Side-chain swaps in an antibody Fv against SctK

The target is the type III secretion component protein SctK from Photorhabdus: MVTALTPYQFRFCPASYIHSDHLSPEWLTVLSSLPEWRHSPRLNGLLLTQFDLNVDYELPTGLGNIALLEQSCLEQLLTWLGALLHGQAIRHCLMATELRHLHDSLGKEGHRFCLKYLDIIIGNWPTGWQRSLPPEINANYFRTSALQFWLTAMESPPIDFAKRLSLRLPSYENLAAWPVSQAERPLAQALCLKLAKQVNTECYHLLK

The starting Fv, numbered sequentially along each chain: VH: EVQLQQSGAELVKPGASVKLSCTASGFIVTTNYVHWVKQRPEKGLEWIGRIRPKSGSIKYDPKFQDKATITADTSSNTAYLQLSSLTSEDTAVYYCAGRDGFPKIYWGQGTTLTVSS VL: DIQMTQSPASLSASVGETVTITCRASGNIEEYLAWYQQKQGKSPQLLVYNAFFLADGVPSRFSGSGSGTQYSLKINSLQPEDFGSYYCQHSYYYPYTFGGGTKLEIK

This is the structural model for those sequences.
Amino acid sequence: MVTALTPYQFRFCPASYIHSDHLSPEWLTVLSSLPEWRHSPRLNGLLLTQFDLNVDYELPTGLGNIALLEQSCLEQLLTWLGALLHGQAIRHCLMATELRHLHDSLGKEGHRFCLKYLDIIIGNWPTGWQRSLPPEINANYFRTSALQFWLTAMESPPIDFAKRLSLRLPSYENLAAWPVSQAERPLAQALCLKLAKQVNTECYHLLK
Amino acid sequence: EVQLQQSGAELVKPGASVKLSCTASGFIVTTNYVHWVKQRPEKGLEWIGRIRPKSGSIKYDPKFQDKATITADTSSNTAYLQLSSLTSEDTAVYYCAGRDGFPKIYWGQGTTLTVSS
Amino acid sequence: DIQMTQSPASLSASVGETVTITCRASGNIEEYLAWYQQKQGKSPQLLVYNAFFLADGVPSRFSGSGSGTQYSLKINSLQPEDFGSYYCQHSYYYPYTFGGGTKLEIK
């Protein structure tokens, strides 16, 4: 089952999908003793206020349905997209230490996918879509940078949508910026859909 | 909304040490990357370092590696900057700043440190 | 370490004028560049992130540009509230160094 959230849950129920990285350790200790905290109406209300999440927005269609994905599918999709967006740099990682960090971040399968599909999924990568690796390689970097690319491909998603989607991932201090022009946006959307098809056919049908 | 509250102004003698604090004042939310920045009178901003409180990961500018010690207490949502062997060059306003991956940075109000004999 | 060279160090301009402030990085920073405004006696505030993007609530008269090692902040049609100090900062490799700053004063 590739979906875990309804549009209602995504809009009104941030407790059901918030990554614990956004919660204080003190509150996580209290919440861990409450096994149904992710369904708490009171906590949902507090989170909407604390993160300034307005409820009056329109859920984007197509690529916006990424917001409803089951967590493991969401993470795999963004990890593999993040790998592709750094694939030229990843191809040049030869040292054992670098490879170990890549495997910890991408998994062996994600690394292999990246190397196999880098030149196949797009014939010519647009200027600025291939980035250098950061000094510290980790899964959070790949997923958050890929999420920013996905949001850029979506054509001005509502800020309250983007805020909620970002809460599904651990925080990261730097946002990646992607130079996707208006003319290039259909290619960015096609990349996202082609990737989804390789990851999971049900994800592809949801996002198409 | 996360707000960062810094400790009050300090007047200290050369050679002493001082520990400055930066506390997140939100109820259930936190800031996951806390940076420290120095600004001497009529001077620019200097980045000192950064801590990720949940992991304990710390990075310093090499210029401050022997001067500054950054720590955090996750149970109180507080980050600390300890400055040792104080000299007149340490007289400055010290800011903390929180970054959480949103395009917003939460700045503390600054703490004035005066090192004077 | 990457060093940021910011120019000019000070700038006088009248309300309504357009000004440009520049930062040069000693190495490629891949557009991981921020611009901050600091009013006298206040904490810095983010204006631009990732070289191009305005932070929430920042007026559209501000714009960022650049790539590689060369970056600029442009302020169109200066308003009275725009006078103050401006800093660039990169966030590519630690340490995340600031430029030397630009003091924008009313002419």
């Amino acid at each position: 089952m590739v979906t875990a959230l309804t549009p209602y849950q995504f809009r009104f129920c941030p407790a059901s999908y918030i990554h614990s990285d956004h919660l204080s350790p003190e509150w996580l200790t209290v919440l861990s003793s409450l096994p149904e905290w992710r369904h708490s109406p009171r906590l949902n209300g507090l989170l909407l206020t604390q993160f300034d999440l307005n409820v009056d927005y329109e859920l984007p269609t197509g690529l916006g349905n990424i917001a409803l994905l089951e967590q493991s599918c969401l993470e795999q999709l963004l990890t593999w997209l993040g790998a592709l967006l750094h694939g030229q740099a990843i191809r040049h990682c030869l040292m054992a230490t670098e490879l170990r960090h890549l495997h910890d971040s991408l998994g062996k399968e994600g690394h292999r996918f990246c190397l196999k599909y880098l030149d196949i999924i797009i014939g010519n990568w647009p200027t600025g879509w291939q980035r250098s690796l950061p000094p510290e390689i980790n899964a959070n970097y790949f997923r958050t940078s890929a999420l920013q690319f996905w949001l850029t491909a979506m054509e001005s998603p509502p800020i309250d949508f983007a805020k909620r989607l970002s809460l599904r991932l651990p925080s990261y201090e730097n946002l990646a910026a992607w130079p996707v022009s208006q003319a290039e946006r259909p290619l960015a959307q096609a990349l996202c859909l082609k990737l989804a098809k390789q990851v999971n056919t049900e994800c592809y049908h949801l996002l198409k | 909304e996360v707000q960062l509250q810094q400790s009050g102004a300090e007047l200290v003698k050369p050679g002493a040490s001082v520990k400055l604090s930066c506390t997140a004042s939100g109820f259930i939310v936190t800031t996951n990357y806390v940076h420290w920045v120095k600004q001497r009178p009529e001077k620019g901003l200097e980045w000192i370092g950064r801590i990720r409180p949940k992991s304990g990961s710390i990075k310093y500018d090499p210029k401050f590696q022997d001067k500054a010690t950054i720590t955090a207490d996750t149970s109180s949502n507080t980050a600390y900057l300890q400055l040792s062997s104080l000299t007149s060059e340490d007289t400055a306003v010290y800011y903390c700043a929180g970054r959480d991956g949103f395009p917003k940075i939460y700045w503390g109000q600054g703490t004035t440190l005066t090192v004077s004999s | 370490d990457i060093q940021m060279t910011q120019s000019p160090a000070s700038l006088s301009a009248s309300v309504g004028e357009t000004v440009t402030i520049t930062c040069r990085a000693s190495g490629n920073i891949e557009e991981y560049l921020a611009w901050y405004q600091q009013k006298q006696g206040k904490s810095p505030q983010l204006l631009v992130y990732n070289a191009f993007f305005l932070a929430d609530g920042v007026p559209s008269r501000f714009s960022g540009s650049g790539s590689g090692t060369q970056y600029s902040l442009k302020i169109n049609s200066l308003q009275p509230e725009d006078f103050g100090s401006y800093y660039c900062q990169h966030s590519y490799y630690y340490p995340y160094t600031f430029g030397g700053g630009t003091k924008l004063e009313i002419k």

Every structure and outcome here comes from prediction, and none from measurement.

The first candidate is VL Glu30Tyr (residues without a VH or VL label are the target's). The glutamate hydrogen-bonds to Ser132 and, through its backbone, to Arg131. Computed binding goes up, and the swap enters the running best. The tyrosine still bonds to Ser132 and now lies against Arg131, while VL Glu31 gains a salt bridge to that arginine. An aromatic ring probably suits the arginine's long, flat-tipped side chain.

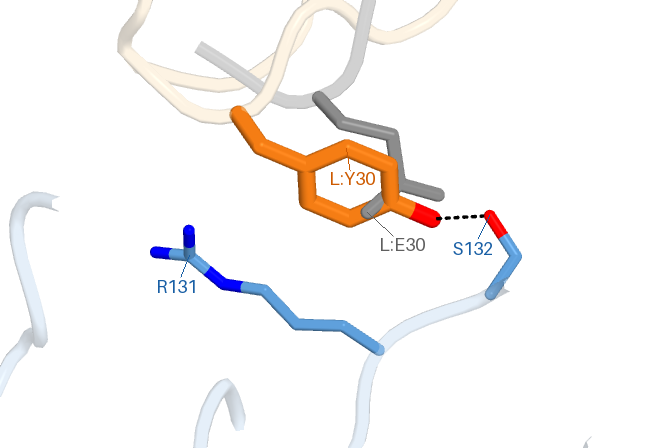
VL Glu30Tyr beside Arg131 and Ser132, with the old side chain gray, the new one orange and target residues blue. The close-ups each come from a single predicted structure, whose polar contacts are dashed; the text counts only contacts that most of the models share.

Next come VL Tyr92Met and VL Tyr96Trp. VL Tyr92 bonds to Ser132 and rests on Pro134, while VL Tyr96 bonds to Glu173 and Asn174. The pair scores below the running best and is dropped. The pose shifts, leaving methionine against Pro134 and Pro135 and tryptophan against Glu173, without those hydrogen bonds. Losing the hydroxyl at VL 96 may matter, though neither swap is tested alone.

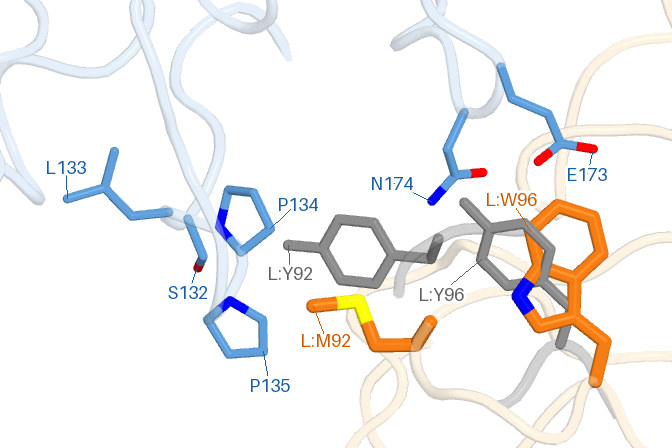
VL Tyr92Met and VL Tyr96Trp with Ser132 to Pro135, Glu173 and Asn174.

Another candidate combines VH Arg99Ser and VH Gly101Asn in CDR-H3. The arginine hydrogen-bonds to Asn174 and the Glu173 backbone, and the glycine pairs backbone to backbone with Tyr172. This candidate comes out far behind in the prediction and is discarded. Its placement on the target is too uncertain to read contacts from, although serine is plausibly too short to replace arginine.

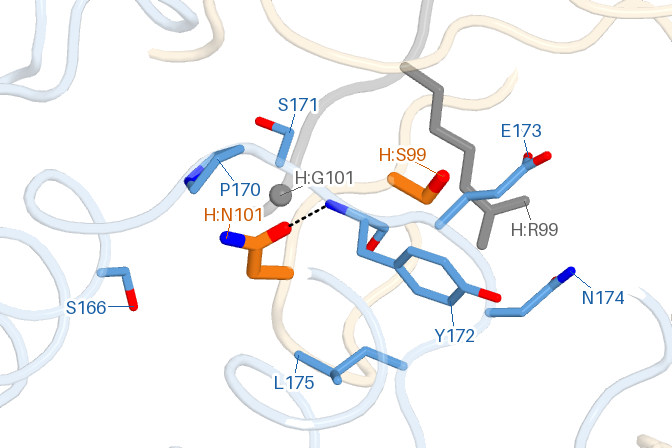
VH Arg99Ser and VH Gly101Asn with Ser166 and Pro170 to Leu175.

In the same loop, VH Asp100Thr accompanies VH Phe102Tyr. The aspartate only grazes Ser171 and Tyr172, while the phenylalanine sits against Lys163 and Ser166. Predicted binding falls sharply, so neither stays. Threonine finds no stable partner, tyrosine lies on Leu175 instead, and VH Gly101 loses its bond to Tyr172. Either swap may have rearranged the loop.

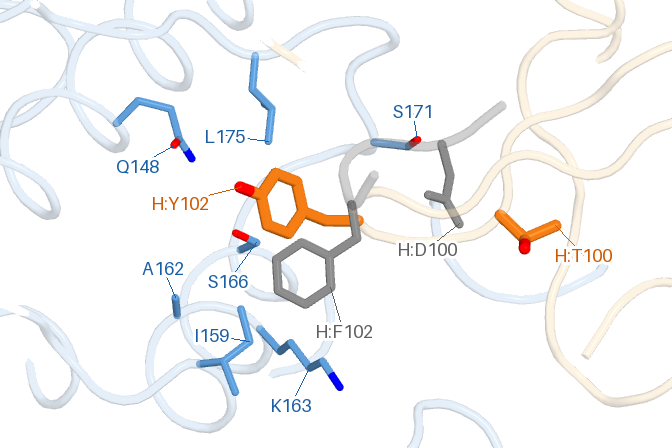
VH Asp100Thr and VH Phe102Tyr near Lys163, Ser166, Ser171 and Leu175.

VH Ile28Leu is then paired with VL Tyr49Gly. The isoleucine touches Trp27 and Gln50 and makes a backbone bond with Ser24, and the framework tyrosine covers Leu175. The swaps are expected to reduce affinity greatly and are left out. Leucine keeps only Gln50, glycine loses Leu175, and the VH Gly101 bond to Tyr172 disappears. Uncovering hydrophobic Leu175 could contribute, but the two effects cannot be separated.

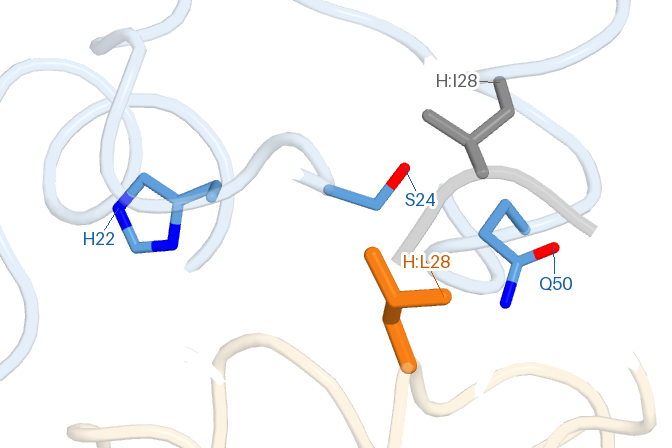
VH Ile28Leu near His22, Ser24 and Gln50, with the old binder overlaid on the new pose.

VH Gly101Asn returns, now with VL Tyr92Trp. The glycine offers its backbone bond to Tyr172, and the tyrosine contacts Ser132 and Pro134. This pair comes out ahead in the prediction, and both join the running best. Asparagine keeps the backbone pairing and adds side-chain bonds to Ser166 and the Tyr172 backbone. Tryptophan gives up the Ser132 bonds but stays on Pro134. Either the amide or the broader ring could be helping, and the result suggests that VH Arg99Ser caused the earlier loss of pose.

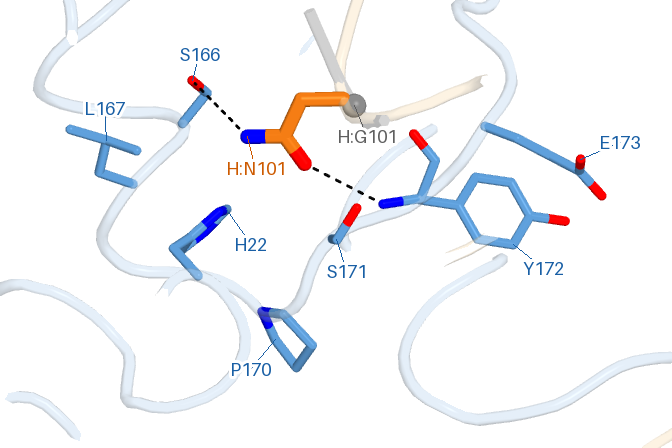
VH Gly101Asn among His22, Ser166, Leu167 and Pro170 to Glu173.

VL Glu31Asn replaces the glutamate that forms a salt bridge with Arg131. Computed binding is essentially unchanged, and the running best keeps glutamate. Asparagine merely brushes Ala177, so the bridge appears to contribute little, as is common for charge pairs exposed to water.

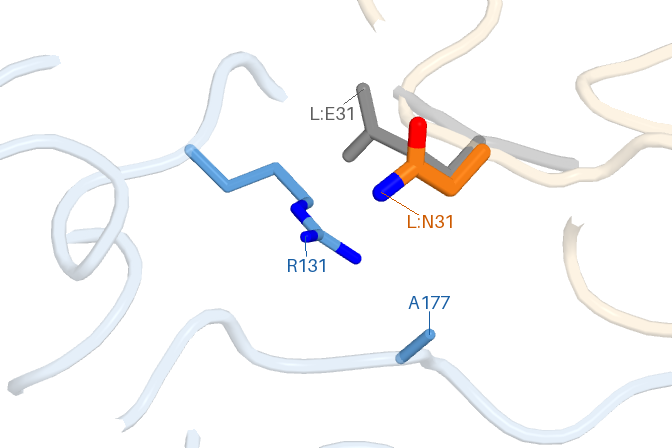
VL Glu31Asn with Arg131 and Ala177.

VH His35Lys changes a histidine that hydrogen-bonds to Glu173. The swap is predicted to diminish binding and is set aside. Lysine makes no lasting target contact, and although VH Arg50 now pairs with Glu173, bonds from CDR-H3 to Tyr172 and Asn174 are lost. Histidine's fixed geometry seems more useful here than a flexible positive charge.

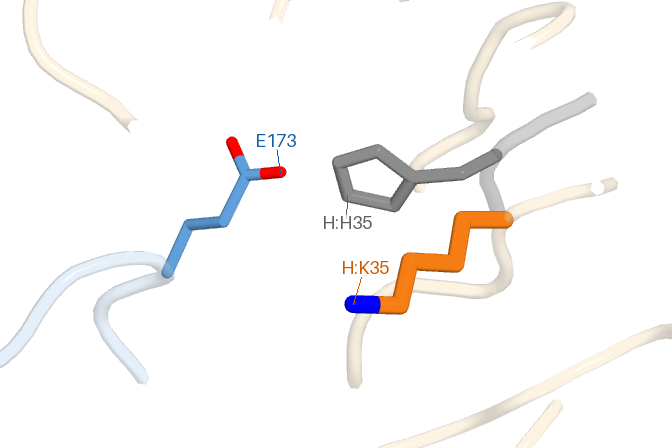
VH His35Lys beside Glu173.

The following candidate carries VH Asp100Asn and VL Ser91Tyr. The aspartate now bonds to Ser171, and the serine holds Asn174 through both backbone and side chain. It scores below the running best, which stands. Asparagine only skims Tyr172, and tyrosine presses on Asn174 without hydrogen bonding. Lost polar contacts at either site could explain the drop.

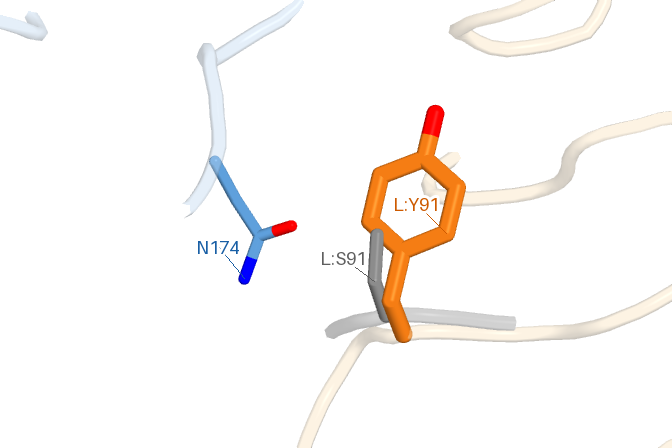
VL Ser91Tyr beside Asn174.

VH Asn101Val and VL Ser91Thr alter the residue bonded to Ser166 and Tyr172 and the one bonded to Asn174. Computed binding goes down, and both are passed over. Threonine preserves the Asn174 bonds, whereas valine trades its position's hydrogen bonds for packing on His22, Ser166 and Leu167. Valine is the likelier cause, although threonine's extra methyl could also matter, and the VH His35 bond to Glu173 is lost too.

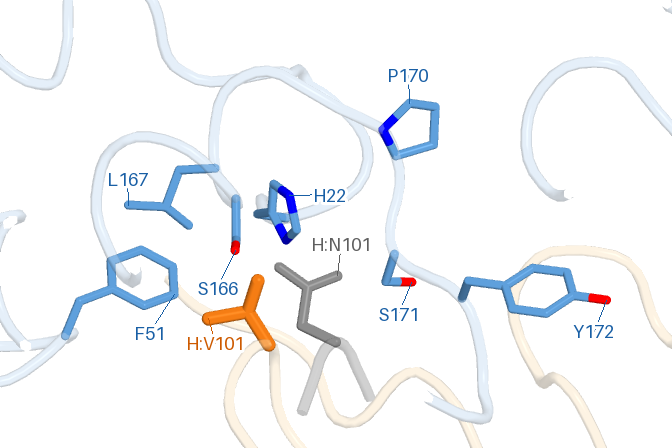
VH Asn101Val among His22, Phe51, Ser166, Leu167 and Pro170 to Tyr172.

In CDR-H2, VH Arg52Asn replaces the salt-bridge partner of Asp21. A large reduction in affinity is expected, so arginine stays. The shorter, neutral asparagine holds no consistent target contact. Unlike the Arg131 bridge, this charge pair appears to anchor the interface.

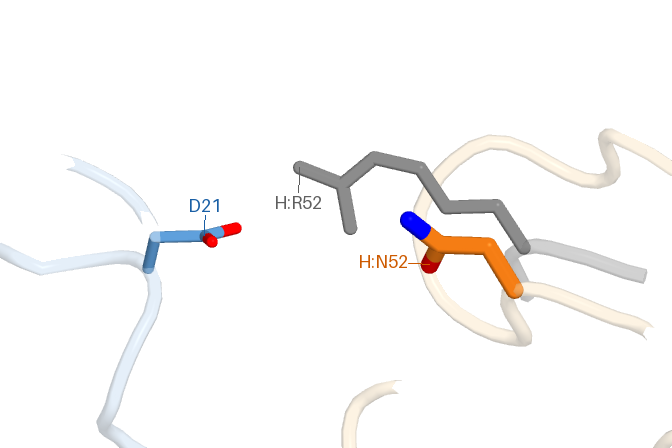
VH Arg52Asn beside Asp21.

VL Tyr30Arg and VL Tyr32His exchange the CDR-L1 rings, the former lying on Arg131 and Ser132, the latter along Asn174, Leu175 and Ala176. The candidate comes out behind in the prediction and is not kept. Arginine retains the Ser132 bond but loses the packing, and histidine makes only glancing contacts. A positive charge beside Arg131 may also be unfavorable.

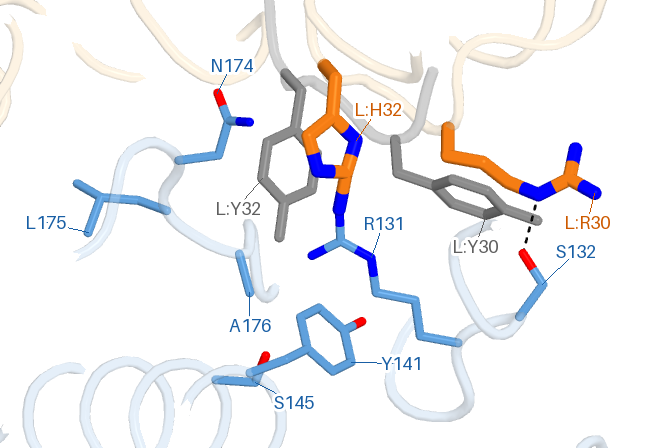
VL Tyr30Arg and VL Tyr32His near Arg131, Ser132 and Asn174 to Ala176.

VL Tyr32Ser, on its own, removes the ring lying along Asn174 to Ala176. It scores about level with the running best, which retains tyrosine. Serine scarcely reaches Ala176, and VH contacts move from Ser24 and Trp27 toward His22 and Leu23. The ring seems dispensable, which points tentatively to VL Tyr30Arg in the preceding candidate.

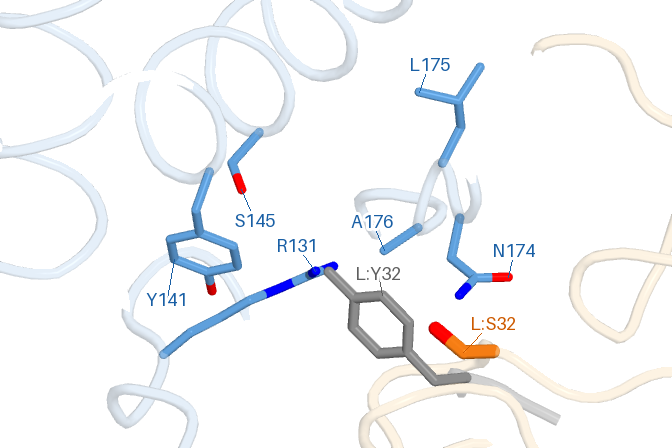
VL Tyr32Ser with Arg131, Tyr141, Ser145 and Asn174 to Ala176.

VH Pro103Ala comes with VL Trp92Ile. The proline lightly touches Leu175, and the tryptophan rests on Pro134. Together they are predicted to diminish binding, and neither is adopted. Alanine contacts Leu175, while isoleucine sits on Pro135 instead of Pro134. Aromatic rings stack well on proline, so the missing ring may be the cost, though the alanine could share responsibility.

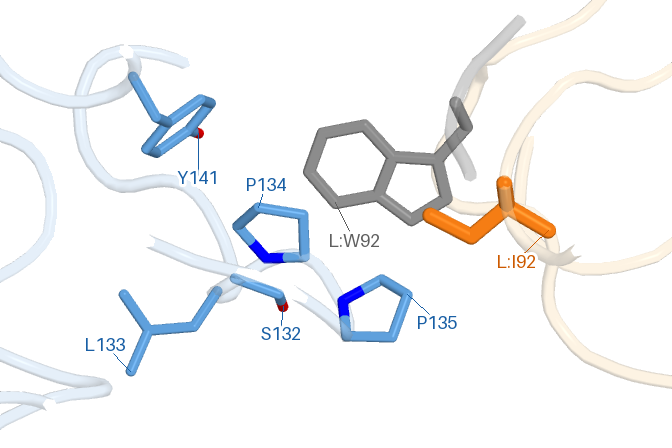
VL Trp92Ile with Ser132 to Pro135 and Tyr141.

VH Arg50Gly and VH Pro103Tyr replace residues with only marginal contacts, to Glu173 and Leu175 respectively. The pair is expected to enhance affinity and becomes the running best. Glycine stays clear of the target, tyrosine packs against Leu175, and VH Arg52 adds a bond to the Asp21 backbone. VH contacts again move from Ser24 and Trp27 toward His22 and Leu23. Better cover for Leu175 is a plausible reason, but removing the arginine may also help.

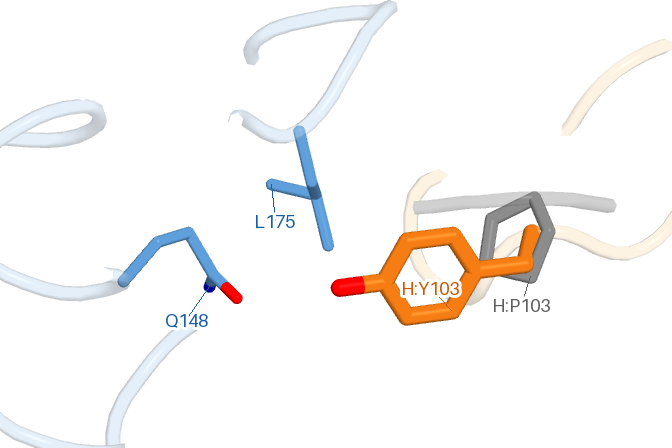
VH Pro103Tyr with Gln148 and Leu175.

The best design overall carries VH Arg50Gly, VH Gly101Asn, VH Pro103Tyr, VL Glu30Tyr and VL Tyr92Trp. It scores far above the start, with a confidently predicted interface: VH: EVQLQQSGAELVKPGASVKLSCTASGFIVTTNYVHWVKQRPEKGLEWIGGIRPKSGSIKYDPKFQDKATITADTSSNTAYLQLSSLTSEDTAVYYCAGRDNFYKIYWGQGTTLTVSS VL: DIQMTQSPASLSASVGETVTITCRASGNIYEYLAWYQQKQGKSPQLLVYNAFFLADGVPSRFSGSGSGTQYSLKINSLQPEDFGSYYCQHSWYYPYTFGGGTKLEIK

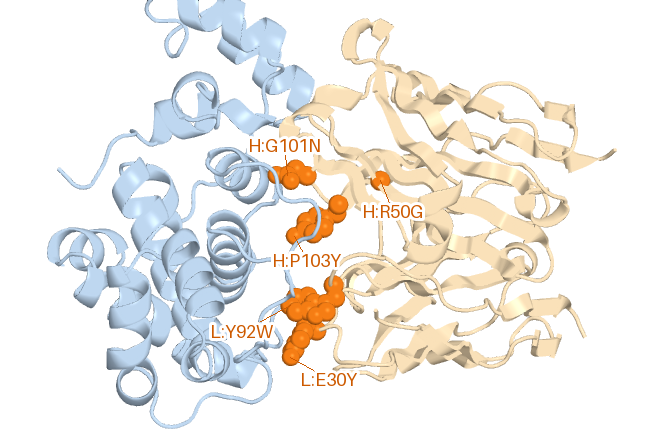
The final complex, with the target pale blue, the binder pale orange and the changed side chains as orange spheres.

The predictions favor a polar core around Ser171 to Asn174. That means histidine at VH 35 and tyrosines at VL 94 and 96 bonding to Glu173, and a small hydroxyl residue at VL 91 for Asn174. It also means arginine at VH 99 against Glu173, and asparagine at VH 101, which bonds to Ser171 in the final model. Asp21 calls for a long, positive side chain at VH 52.

Around this core, the predictions favor aromatic rings: VL Tyr30 on Arg131 and Ser132, VL Trp92 on Pro134 and Tyr141, VH Phe102 on Phe51, Lys163 and Leu167, and VH Tyr103 on Leu175. VL 31 and 32 appear tolerant. The clearest swaps to avoid are asparagine at VH 52 and lysine at VH 35. Paired swaps argue less firmly against shortening VH Arg99, stripping VL Tyr49, placing a positive charge beside Arg131, or trading the core's hydrogen bonds for bulk.